# Fitting a nanobody to an SGNH esterase domain protein

The target is an SGNH hydrolase-type esterase domain-containing protein from Lachnospiraceae, and the sequence may cover just one domain.

Target sequence: MLGPDRPLFVVTVRVPYVSWEEPNNKEIHAFTERSENTYLIDWYGRSEGHGEYFAGDGIHLTYEGSQAYVNGIKEVILEVYRDRYGGR

The binder is a nanobody, with binding loops CDR1, CDR2 and CDR3.

Starting sequence: QVQLAETGGGLVQPGGARTLSCAASESISSFDLMGWYRQAPGKPRELVAEIFGDGSTNYGDSLKGRFTISRDNAANTVNLQMNNLAPEDTALYYCNAIVIEGLRLDLYWGQGTQVTVSS

Structure prediction before any mutation:
């Protein structure tokens, strides 16, 4: 559990061939821009051009994709920690 | 719940050396980040050193390469070697650890160990 100043993290999606991908990502971006203490983890952007991240169905993650997904999340969370709770 | 225990503090002469150790109640291989911070009277807490799960390290700007962080997997500790100690290094030294699961960050602190560099 985070302390009394609890950042919220929101992750964009990459789900090819569905109509709701773009409007959902647009709302995720707008929400983070208008919300205090809220941080974007841009999986959609980070996964652009990485066909190796996705299985044959284009939706489920490969091992490489799963590692990239988790590492992207950790990178953002650790950066916020350093800006907020560390000595930097 | 992770518990961290610092040892190795005490009184040391200027120019001396000291190793601090941070023992964890769970395997340190499960931590995304472990580190050492210090706080001297009247000053804010500052980063001394940190070591990531992949073994990479980062150091506070004011330390001039005198301090080294390392992991000892056999002892299940994260250690801080401090060399050429000076009165400005007098502080309460804290160990911390971070575990990230999904979108949740858990932050743990030890109780601290006092290092005093006397004239």
């Amino acid at each position: 559990m985070l302390g009394p100043d609890r950042p919220l993290f929101v992750v964009t999606v990459r789900v090819p061939y569905v109509s709701w991908e773009e409007p959902n990502n647009k709302e995720i971006h707008a929400f983070t821009e208008r919300s205090e203490n809220t941080y974007l983890i841009d999986w959609y952007g980070r996964s652009e051009g990485h066909g190796e991240y996705f299985a044959g169905d284009g939706i489920h993650l490969t091992y490489e994709g799963s590692q990239a997904y988790v590492n992207g999340i950790k990178e953002v969370i650790l950066e916020v920690y350093r800006d907020r709770y560390g000595g930097r | 719940q992770v518990q961290l225990a610092e040892t190795g503090g005490g009184l040391v002469q200027p120019g001396g050396a000291r190793t601090l150790s941070c023992a964890a109640s769970e395997s340190i291989s499960s931590f995304d980040l472990m580190g050492w911070y210090r706080q001297a009277p009247g000053k804010p807490r500052e980063l001394v050193a940190e070591i990531f799960g992949d073994g990479s390290t980062n150091y506070g700007d004011s330390l001039k390469g005198r301090f080294t962080i390392s992991r000892d997997n056999a002892a299940n500790t994260v250690n801080l070697q401090m060399n050429n100690l000076a009165p400005e290094d007098t502080a309460l030294y804290y160990c911390n650890a971070i575990v990230i699961e999904g979108l949740r960050l858990d932050l743990y602190w030890g109780q601290g160990t006092q290092v005093t560099v006397s004239s």

The site includes the target's helical residues Ile73, Lys74, Ile77, Leu78, Tyr81, Arg82 and Tyr85, strand residues Phe9, Val11 and Ile41, and loop residues Arg6, Gly86 and Gly87. Numbering runs sequentially along each chain, without an antibody scheme. All structures and binding effects here are computed, and none has been tested experimentally.

Each variant is built on and compared with the running best, initially the starting design. Edits are always to the binder.

## Variant 1

In CDR1, Asp32 forms a salt bridge with the target's Lys74. What does p.Asp32Met do?

It brings a large predicted loss and is dropped. No reliable pose emerges, but methionine cannot pair with a positive charge, so losing the bridge is a likely cause.

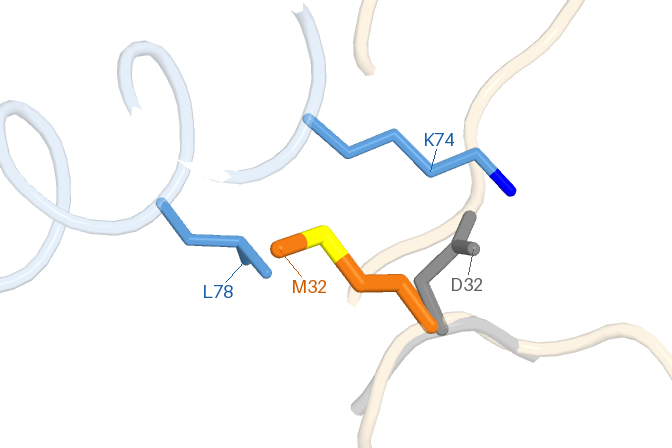
p.Asp32Met overlaid on the earlier pose near Lys74 and Leu78, with the old side chain gray, the new one orange and target residues blue. Each close-up shows one of several predicted models, with close polar atoms joined by dashes; the text follows the consensus of the predictions, so the two can differ.

## Variant 2

Neither Val99 nor Asp106 in CDR3 touches the target steadily. How does p.Val99Leu + p.Asp106Asn fare?

The pair is computed to be favorable and becomes the running best. Neither new residue makes steady contact, so the interface does not explain the gain, and neither edit can be credited alone.

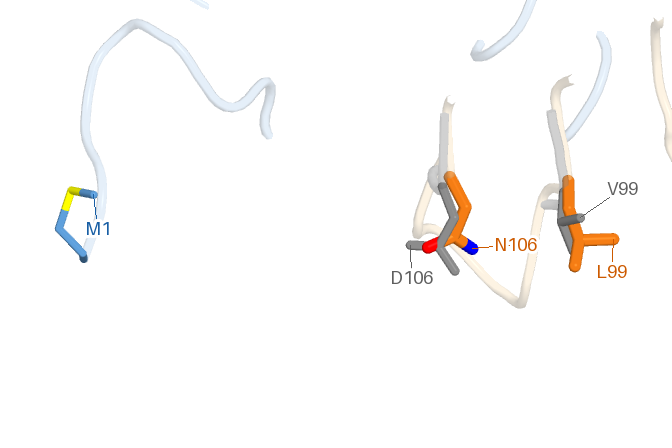
p.Val99Leu + p.Asp106Asn, with the target's Met1.

## Variant 3

Ile100 in CDR3 rests against the target's Lys74, Ile77 and Leu78. What follows from p.Ile100Pro?

A large loss is predicted, and isoleucine stays. The model cannot place the binder with confidence. Proline restricts the backbone and has less reach, so it probably covers this greasy helix face poorly.

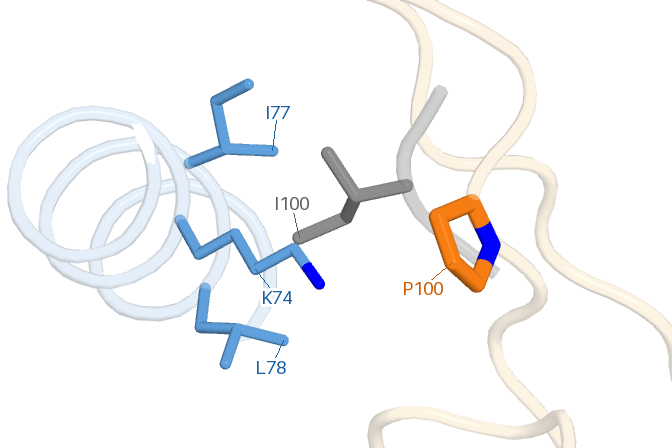
p.Ile100Pro overlaid on the earlier pose near Lys74, Ile77 and Leu78.

## Variant 4

Asp32 pairs with the target's Lys74, Phe52 in CDR2 lies against Leu78 and Arg82, and Leu103 in CDR3 meets Val11 and Ile73. What comes of p.Asp32Ser + p.Phe52Ser + p.Leu103His?

The set is computed to be strongly unfavorable and is discarded. Its pose is uncertain. A charge and an aromatic ring disappear while a polar ring replaces leucine, and any of these could contribute.

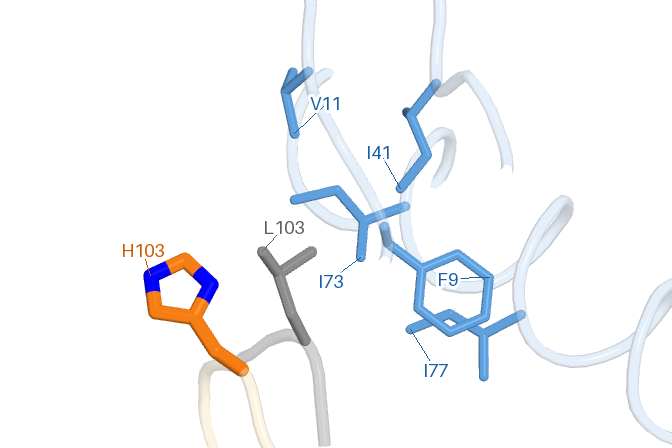
p.Leu103His overlaid on the earlier pose near Phe9, Val11, Ile41, Ile73 and Ile77.

## Variant 5

Asn58 in CDR2 has no steady partner, while Leu103 touches the target's Val11 and Ile73. Does p.Asn58Gln + p.Leu103Trp help or hurt?

The result is a predicted loss, so neither edit is kept. Gln58 hydrogen-bonds to Arg82, and Trp103 meets Phe9, Ile41 and Ile73 but leaves Val11. The binder's Arg104 also moves away from the like-charged target Arg6. These mostly attractive changes do not explain the loss, though tryptophan may be too bulky here.

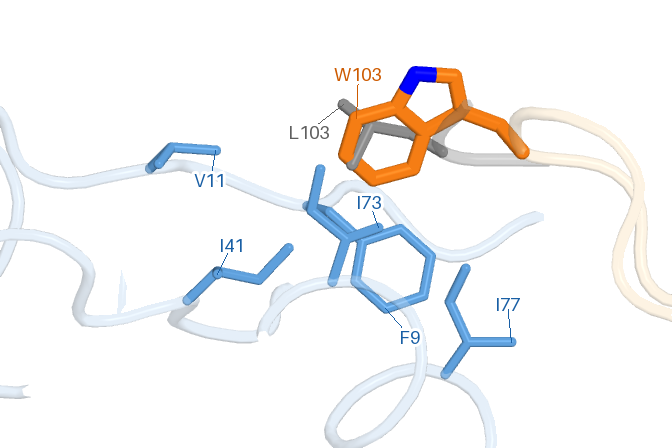
p.Leu103Trp, with Phe9, Val11, Ile41, Ile73 and Ile77.

## Variant 6

Leu107 in CDR3 leans on the target's Tyr81. What is the effect of p.Leu107Val?

Predicted binding is essentially unchanged, and the running best keeps leucine. Valine still reaches Tyr81, which suggests that a shorter hydrophobic side chain suffices for this contact.

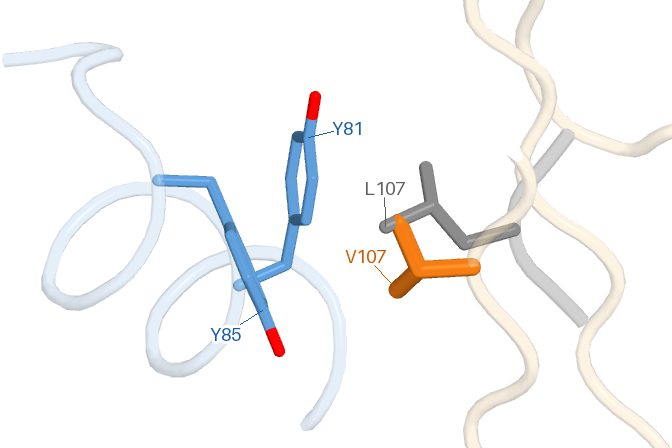
p.Leu107Val, with Tyr81 and Tyr85.

## Variant 7

Leu33 in CDR1 sits against the target's Leu78. How does the design respond to p.Leu33Pro?

It suffers a large predicted loss, and the edit is dropped. No dependable pose is found. Proline removes a backbone hydrogen-bond donor and may distort the loop, including the neighboring Asp32.

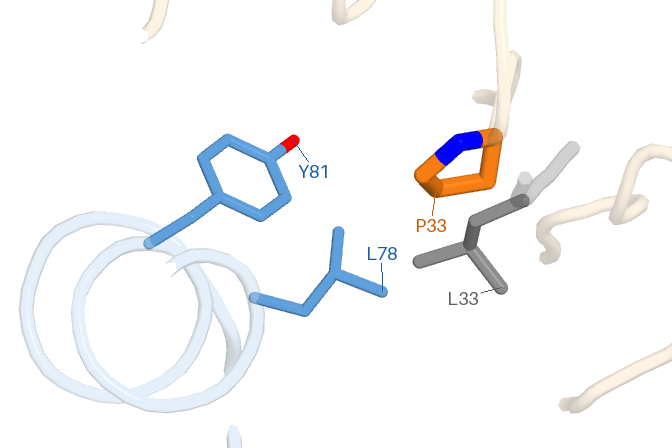
p.Leu33Pro, with Leu78 and Tyr81.

## Variant 8

Leu33 touches the target's Leu78, Ile98 in CDR3 touches Leu78 and Tyr81, and Arg104 lies near Arg6. What does p.Leu33Tyr + p.Ile98Thr + p.Arg104Thr yield?

It is computed to be highly unfavorable and goes no further. The binder's placement is unresolved. Any relief from charge repulsion may be outweighed by extra bulk at 33 or polarity at 98.

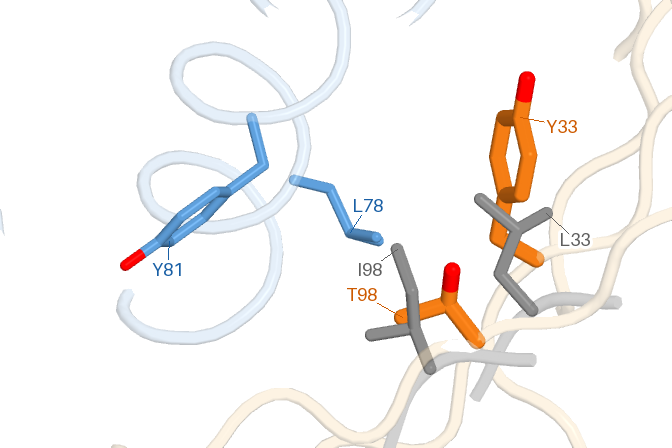
p.Leu33Tyr + p.Ile98Thr, with Leu78 and Tyr81.

## Variant 9

Asp32, Leu33 and Leu107 meet the target's Lys74, Leu78 and Tyr81, respectively. What happens with p.Asp32Asn + p.Leu33Arg + p.Leu107Gln?

A large predicted loss rules the set out. With no trustworthy pose, chemistry offers only a guess: the acid is gone, a positive charge arrives near Lys74, and hydrophobic contacts turn polar.

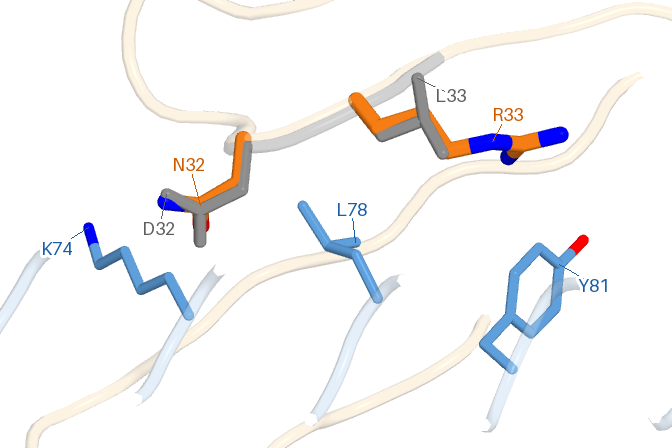
p.Asp32Asn + p.Leu33Arg overlaid on the earlier pose near Lys74, Leu78 and Tyr81.

## Variant 10

Ile100 covers the target's Lys74, Ile77 and Leu78, Gly102 in CDR3 grazes Ile73 and Ile77, and Leu107 touches Tyr81. How does p.Ile100Leu + p.Gly102Ala + p.Leu107Val compare?

The combination is computed to be strongly unfavorable and is set aside. It has no reliable pose. Because Val107 alone is neutral, suspicion falls on the altered branching at 100 or the loss of glycine's flexibility at 102.

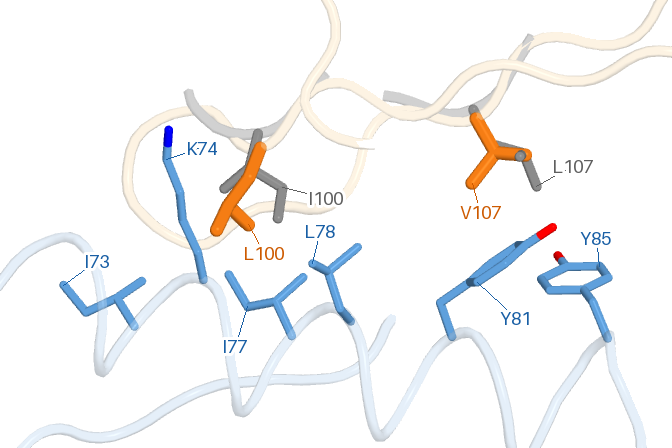
p.Ile100Leu + p.Leu107Val overlaid on the earlier pose near Lys74, Ile77, Leu78 and Tyr81.

## Variant 11

Asp32 bridges to the target's Lys74, and Leu103 nestles against Val11 and Ile73. What does p.Asp32Asn + p.Leu103Ile do?

Despite the similar sizes, the predicted loss is large, and both edits are dropped. The model settles on no firm pose. The missing charge would fit variant 1, although isoleucine's shape could also matter.

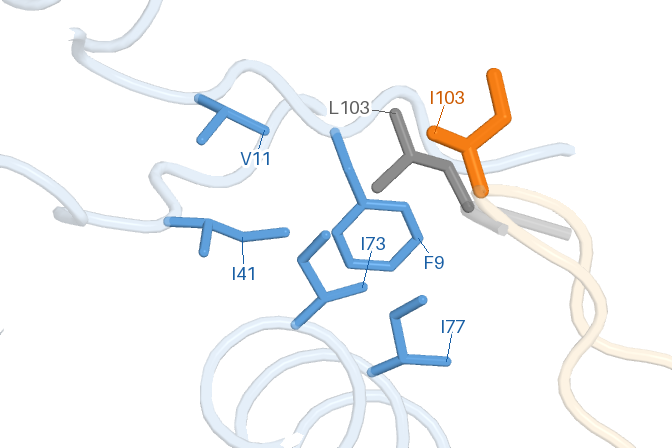
p.Leu103Ile overlaid on the earlier pose near Phe9, Val11, Ile41, Ile73 and Ile77.

## Variant 12

Ile98 contacts the target's Leu78 and Tyr81, Leu103 contacts Val11 and Ile73, and Leu107 contacts Tyr81. Where does p.Ile98Val + p.Leu103Lys + p.Leu107Asn lead?

It leads to a predicted loss, leaving the running best in place. The pose is doubtful. Lysine and asparagine plausibly suit these nonpolar contacts poorly, and valine's effect cannot be separated from theirs.

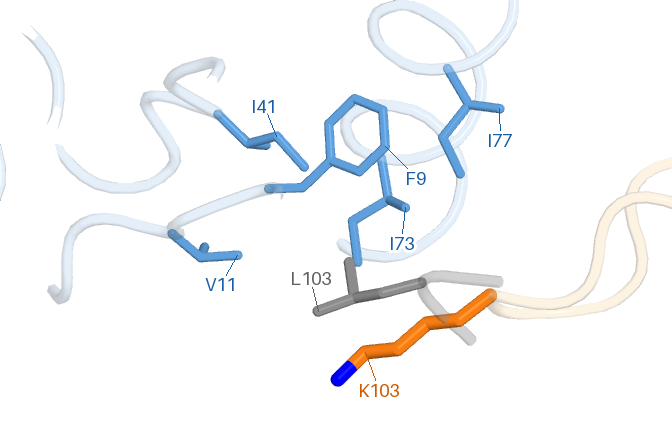
p.Leu103Lys, with Phe9, Val11, Ile41, Ile73 and Ile77.

## Variant 13

Leu107 still rests on the target's Tyr81. What difference does p.Leu107Ile make?

This edit gives a predicted gain and joins the running best. Ile107 touches both Tyr81 and Tyr85, and the binder's framework Tyr37 now lies against Tyr85 and hydrogen-bonds to its backbone. Meanwhile, Phe52 leaves Arg82 and Ile98 leaves Leu78. Isoleucine branches near the backbone like valine but is longer, which may help seat the binder against Tyr85.

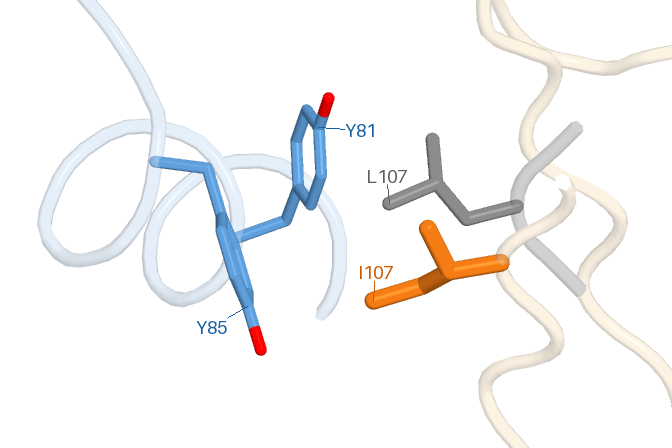
p.Leu107Ile, with Tyr81 and Tyr85.

## Variant 14

Glu50 in CDR2 forms a salt bridge with the target's Arg82, Ile98 touches Tyr81, and Gly102 brushes Ile73 and Ile77. How does p.Glu50Pro + p.Ile98Leu + p.Gly102Asp fare?

A large loss is predicted, and the set is discarded. No convincing pose remains. Removing the bridge, stiffening the backbone or placing an acid beside isoleucines could each be responsible.

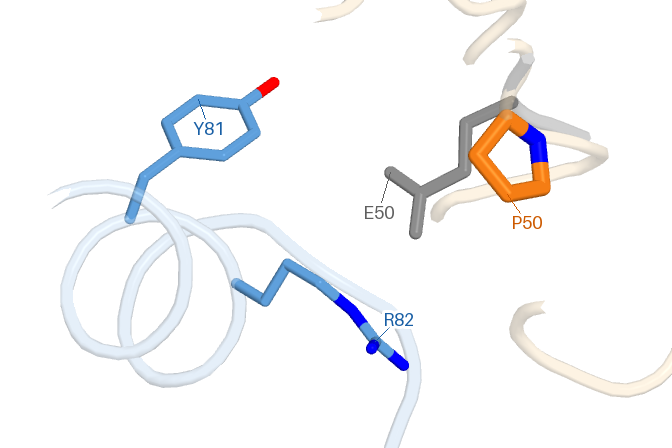
p.Glu50Pro overlaid on the earlier pose near Tyr81 and Arg82.

## Variant 15

Ile100 lies across the target's Lys74, Ile77 and Leu78, and Leu103 meets Val11 and Ile73. What results from p.Ile100Val + p.Leu103Pro?

The pair is computed to be highly unfavorable and is not kept. Its position on the target is uncertain. Both edits trim hydrophobic surface, and proline may also bend the loop.

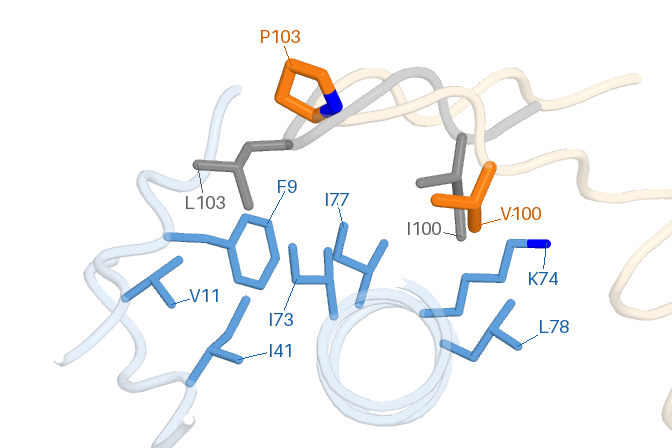
p.Ile100Val + p.Leu103Pro, with Val11, Ile73, Lys74, Ile77 and Leu78.

## Variant 16

With Ile100 again against the target's Lys74, Ile77 and Leu78, what does p.Ile100Val do alone?

It produces a predicted loss, so isoleucine remains. Valine keeps the same partners, but the binder's Leu33 loses Leu78, suggesting that the missing methyl group loosens the local fit. The steeper loss in variant 15 implies an added cost from Pro103.

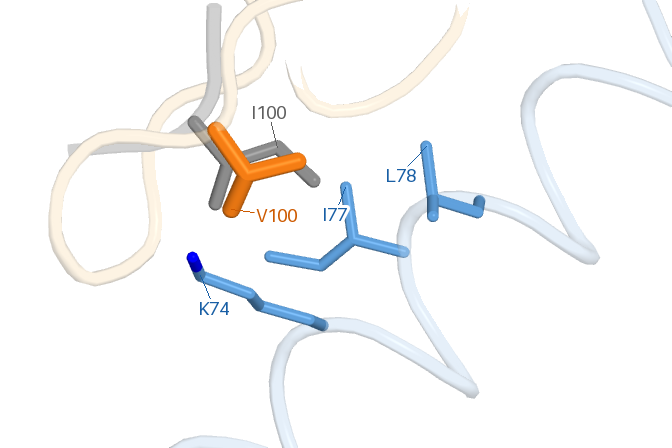
p.Ile100Val, with Lys74, Ile77 and Leu78.

## Variant 17

Asn58 skims the target's Arg82, while in CDR3 Asn96 hydrogen-bonds to Tyr81 and Leu105 touches Ile77. What follows from p.Asn58Met + p.Asn96Tyr + p.Leu105Ile?

The outcome is a large predicted loss, and all three edits are dropped. There is no reliable pose to inspect. A bulky tyrosine might crowd Tyr81 and break the hydrogen bond, but it is not tested alone.

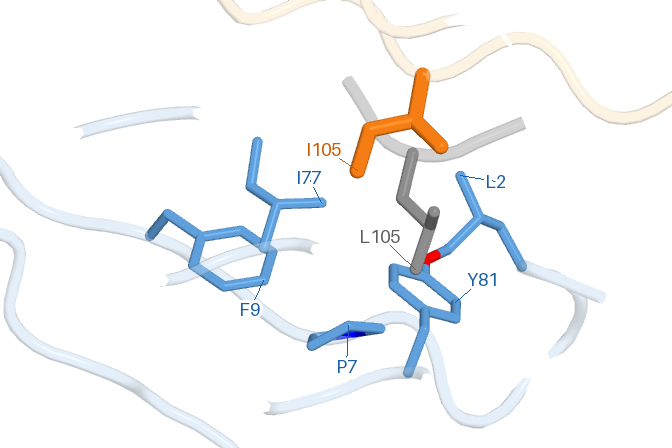
p.Leu105Ile, with Leu2, Pro7, Phe9, Ile77 and Tyr81.

## Variant 18

Ile98 touches the target's Tyr81, and Ile100 touches Lys74, Ile77 and Leu78. How does p.Ile98Asn + p.Ile100Pro compare?

It is computed to be strongly unfavorable and is set aside, with no clear pose. Pro100 alone brings a large predicted loss in variant 3, so little can be learned about Asn98.

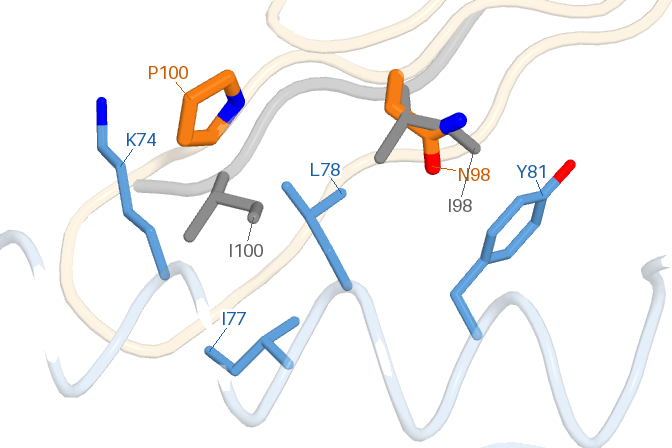
p.Ile98Asn + p.Ile100Pro overlaid on the earlier pose near Lys74, Ile77, Leu78 and Tyr81.

## Variant 19

Asp32 pairs with the target's Lys74, Ile98 touches Tyr81, and Ile107 touches Tyr81 and Tyr85. What comes of p.Asp32Glu + p.Ile98Val + p.Ile107Val?

A predicted gain makes this the running best. Glu32 keeps the salt bridge and also lies against Lys74 and Leu78, while both valines retain their tyrosine contacts. The binder's Leu33 leaves Leu78 and Tyr81, and Tyr37 loses its hydrogen bond to Tyr85. Glutamate's extra reach may help, but no edit is isolated.

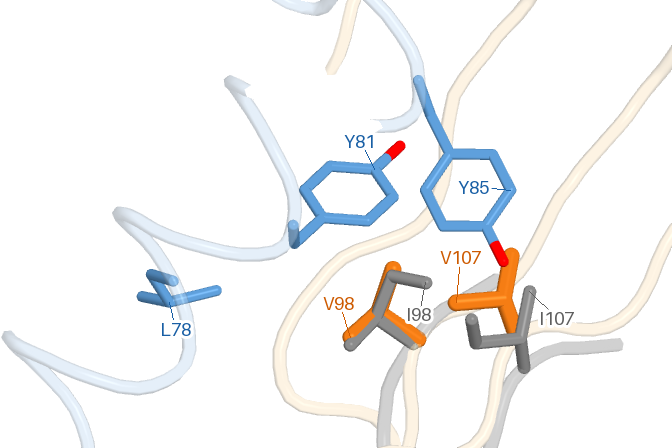
p.Ile98Val + p.Ile107Val, with Leu78, Tyr81 and Tyr85.

## What the target wants

Variant 19 is the overall best, with a large predicted gain over the start and a moderately confident modelled interface. It carries p.Asp32Glu + p.Ile98Val + p.Val99Leu + p.Asp106Asn + p.Leu107Val.

Final sequence: QVQLAETGGGLVQPGGARTLSCAASESISSFELMGWYRQAPGKPRELVAEIFGDGSTNYGDSLKGRFTISRDNAANTVNLQMNNLAPEDTALYYCNAVLIEGLRLNVYWGQGTQVTVSS

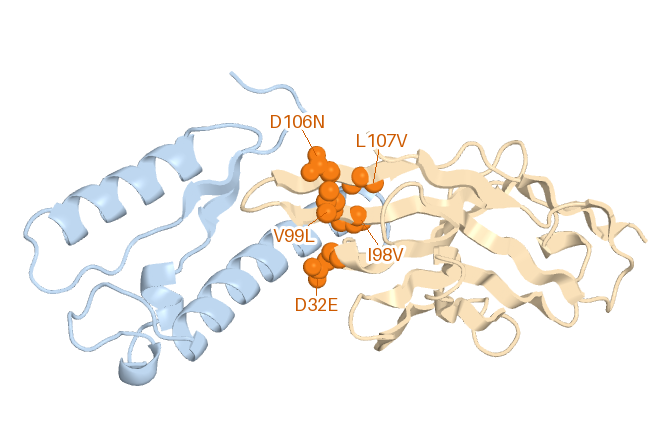
The final complex, with the target pale blue, the binder pale orange and side chains that differ from the start as orange spheres.

The predictions favor a hydrophobic CDR3 flanked by acids. Binder position 32 does best as aspartate or glutamate facing the target's Lys74. Glu50 pairs with Arg82, though it is never tested alone.

Isoleucine is preferred at binder position 100, against Lys74, Ile77 and Leu78. Leucine is preferred at 103, against Phe9, Val11 and Ile73, although every replacement comes with other edits. Leu105 covers Ile77 and Tyr81, and valine or isoleucine suits 98 and 107, beside Tyr81 and, for 107, Tyr85. In the final model, the binder's Asn96 and Tyr37 hydrogen-bond to Tyr81, and framework residues Leu47 and Trp109 meet Gly87 and Tyr85, respectively.

The predictions most clearly disfavor proline at 33 or 100, shortening Ile100, and losing the acid at 32. Combined edits also argue, less firmly, against replacing Gly102 or putting polar side chains on the hydrophobic contacts.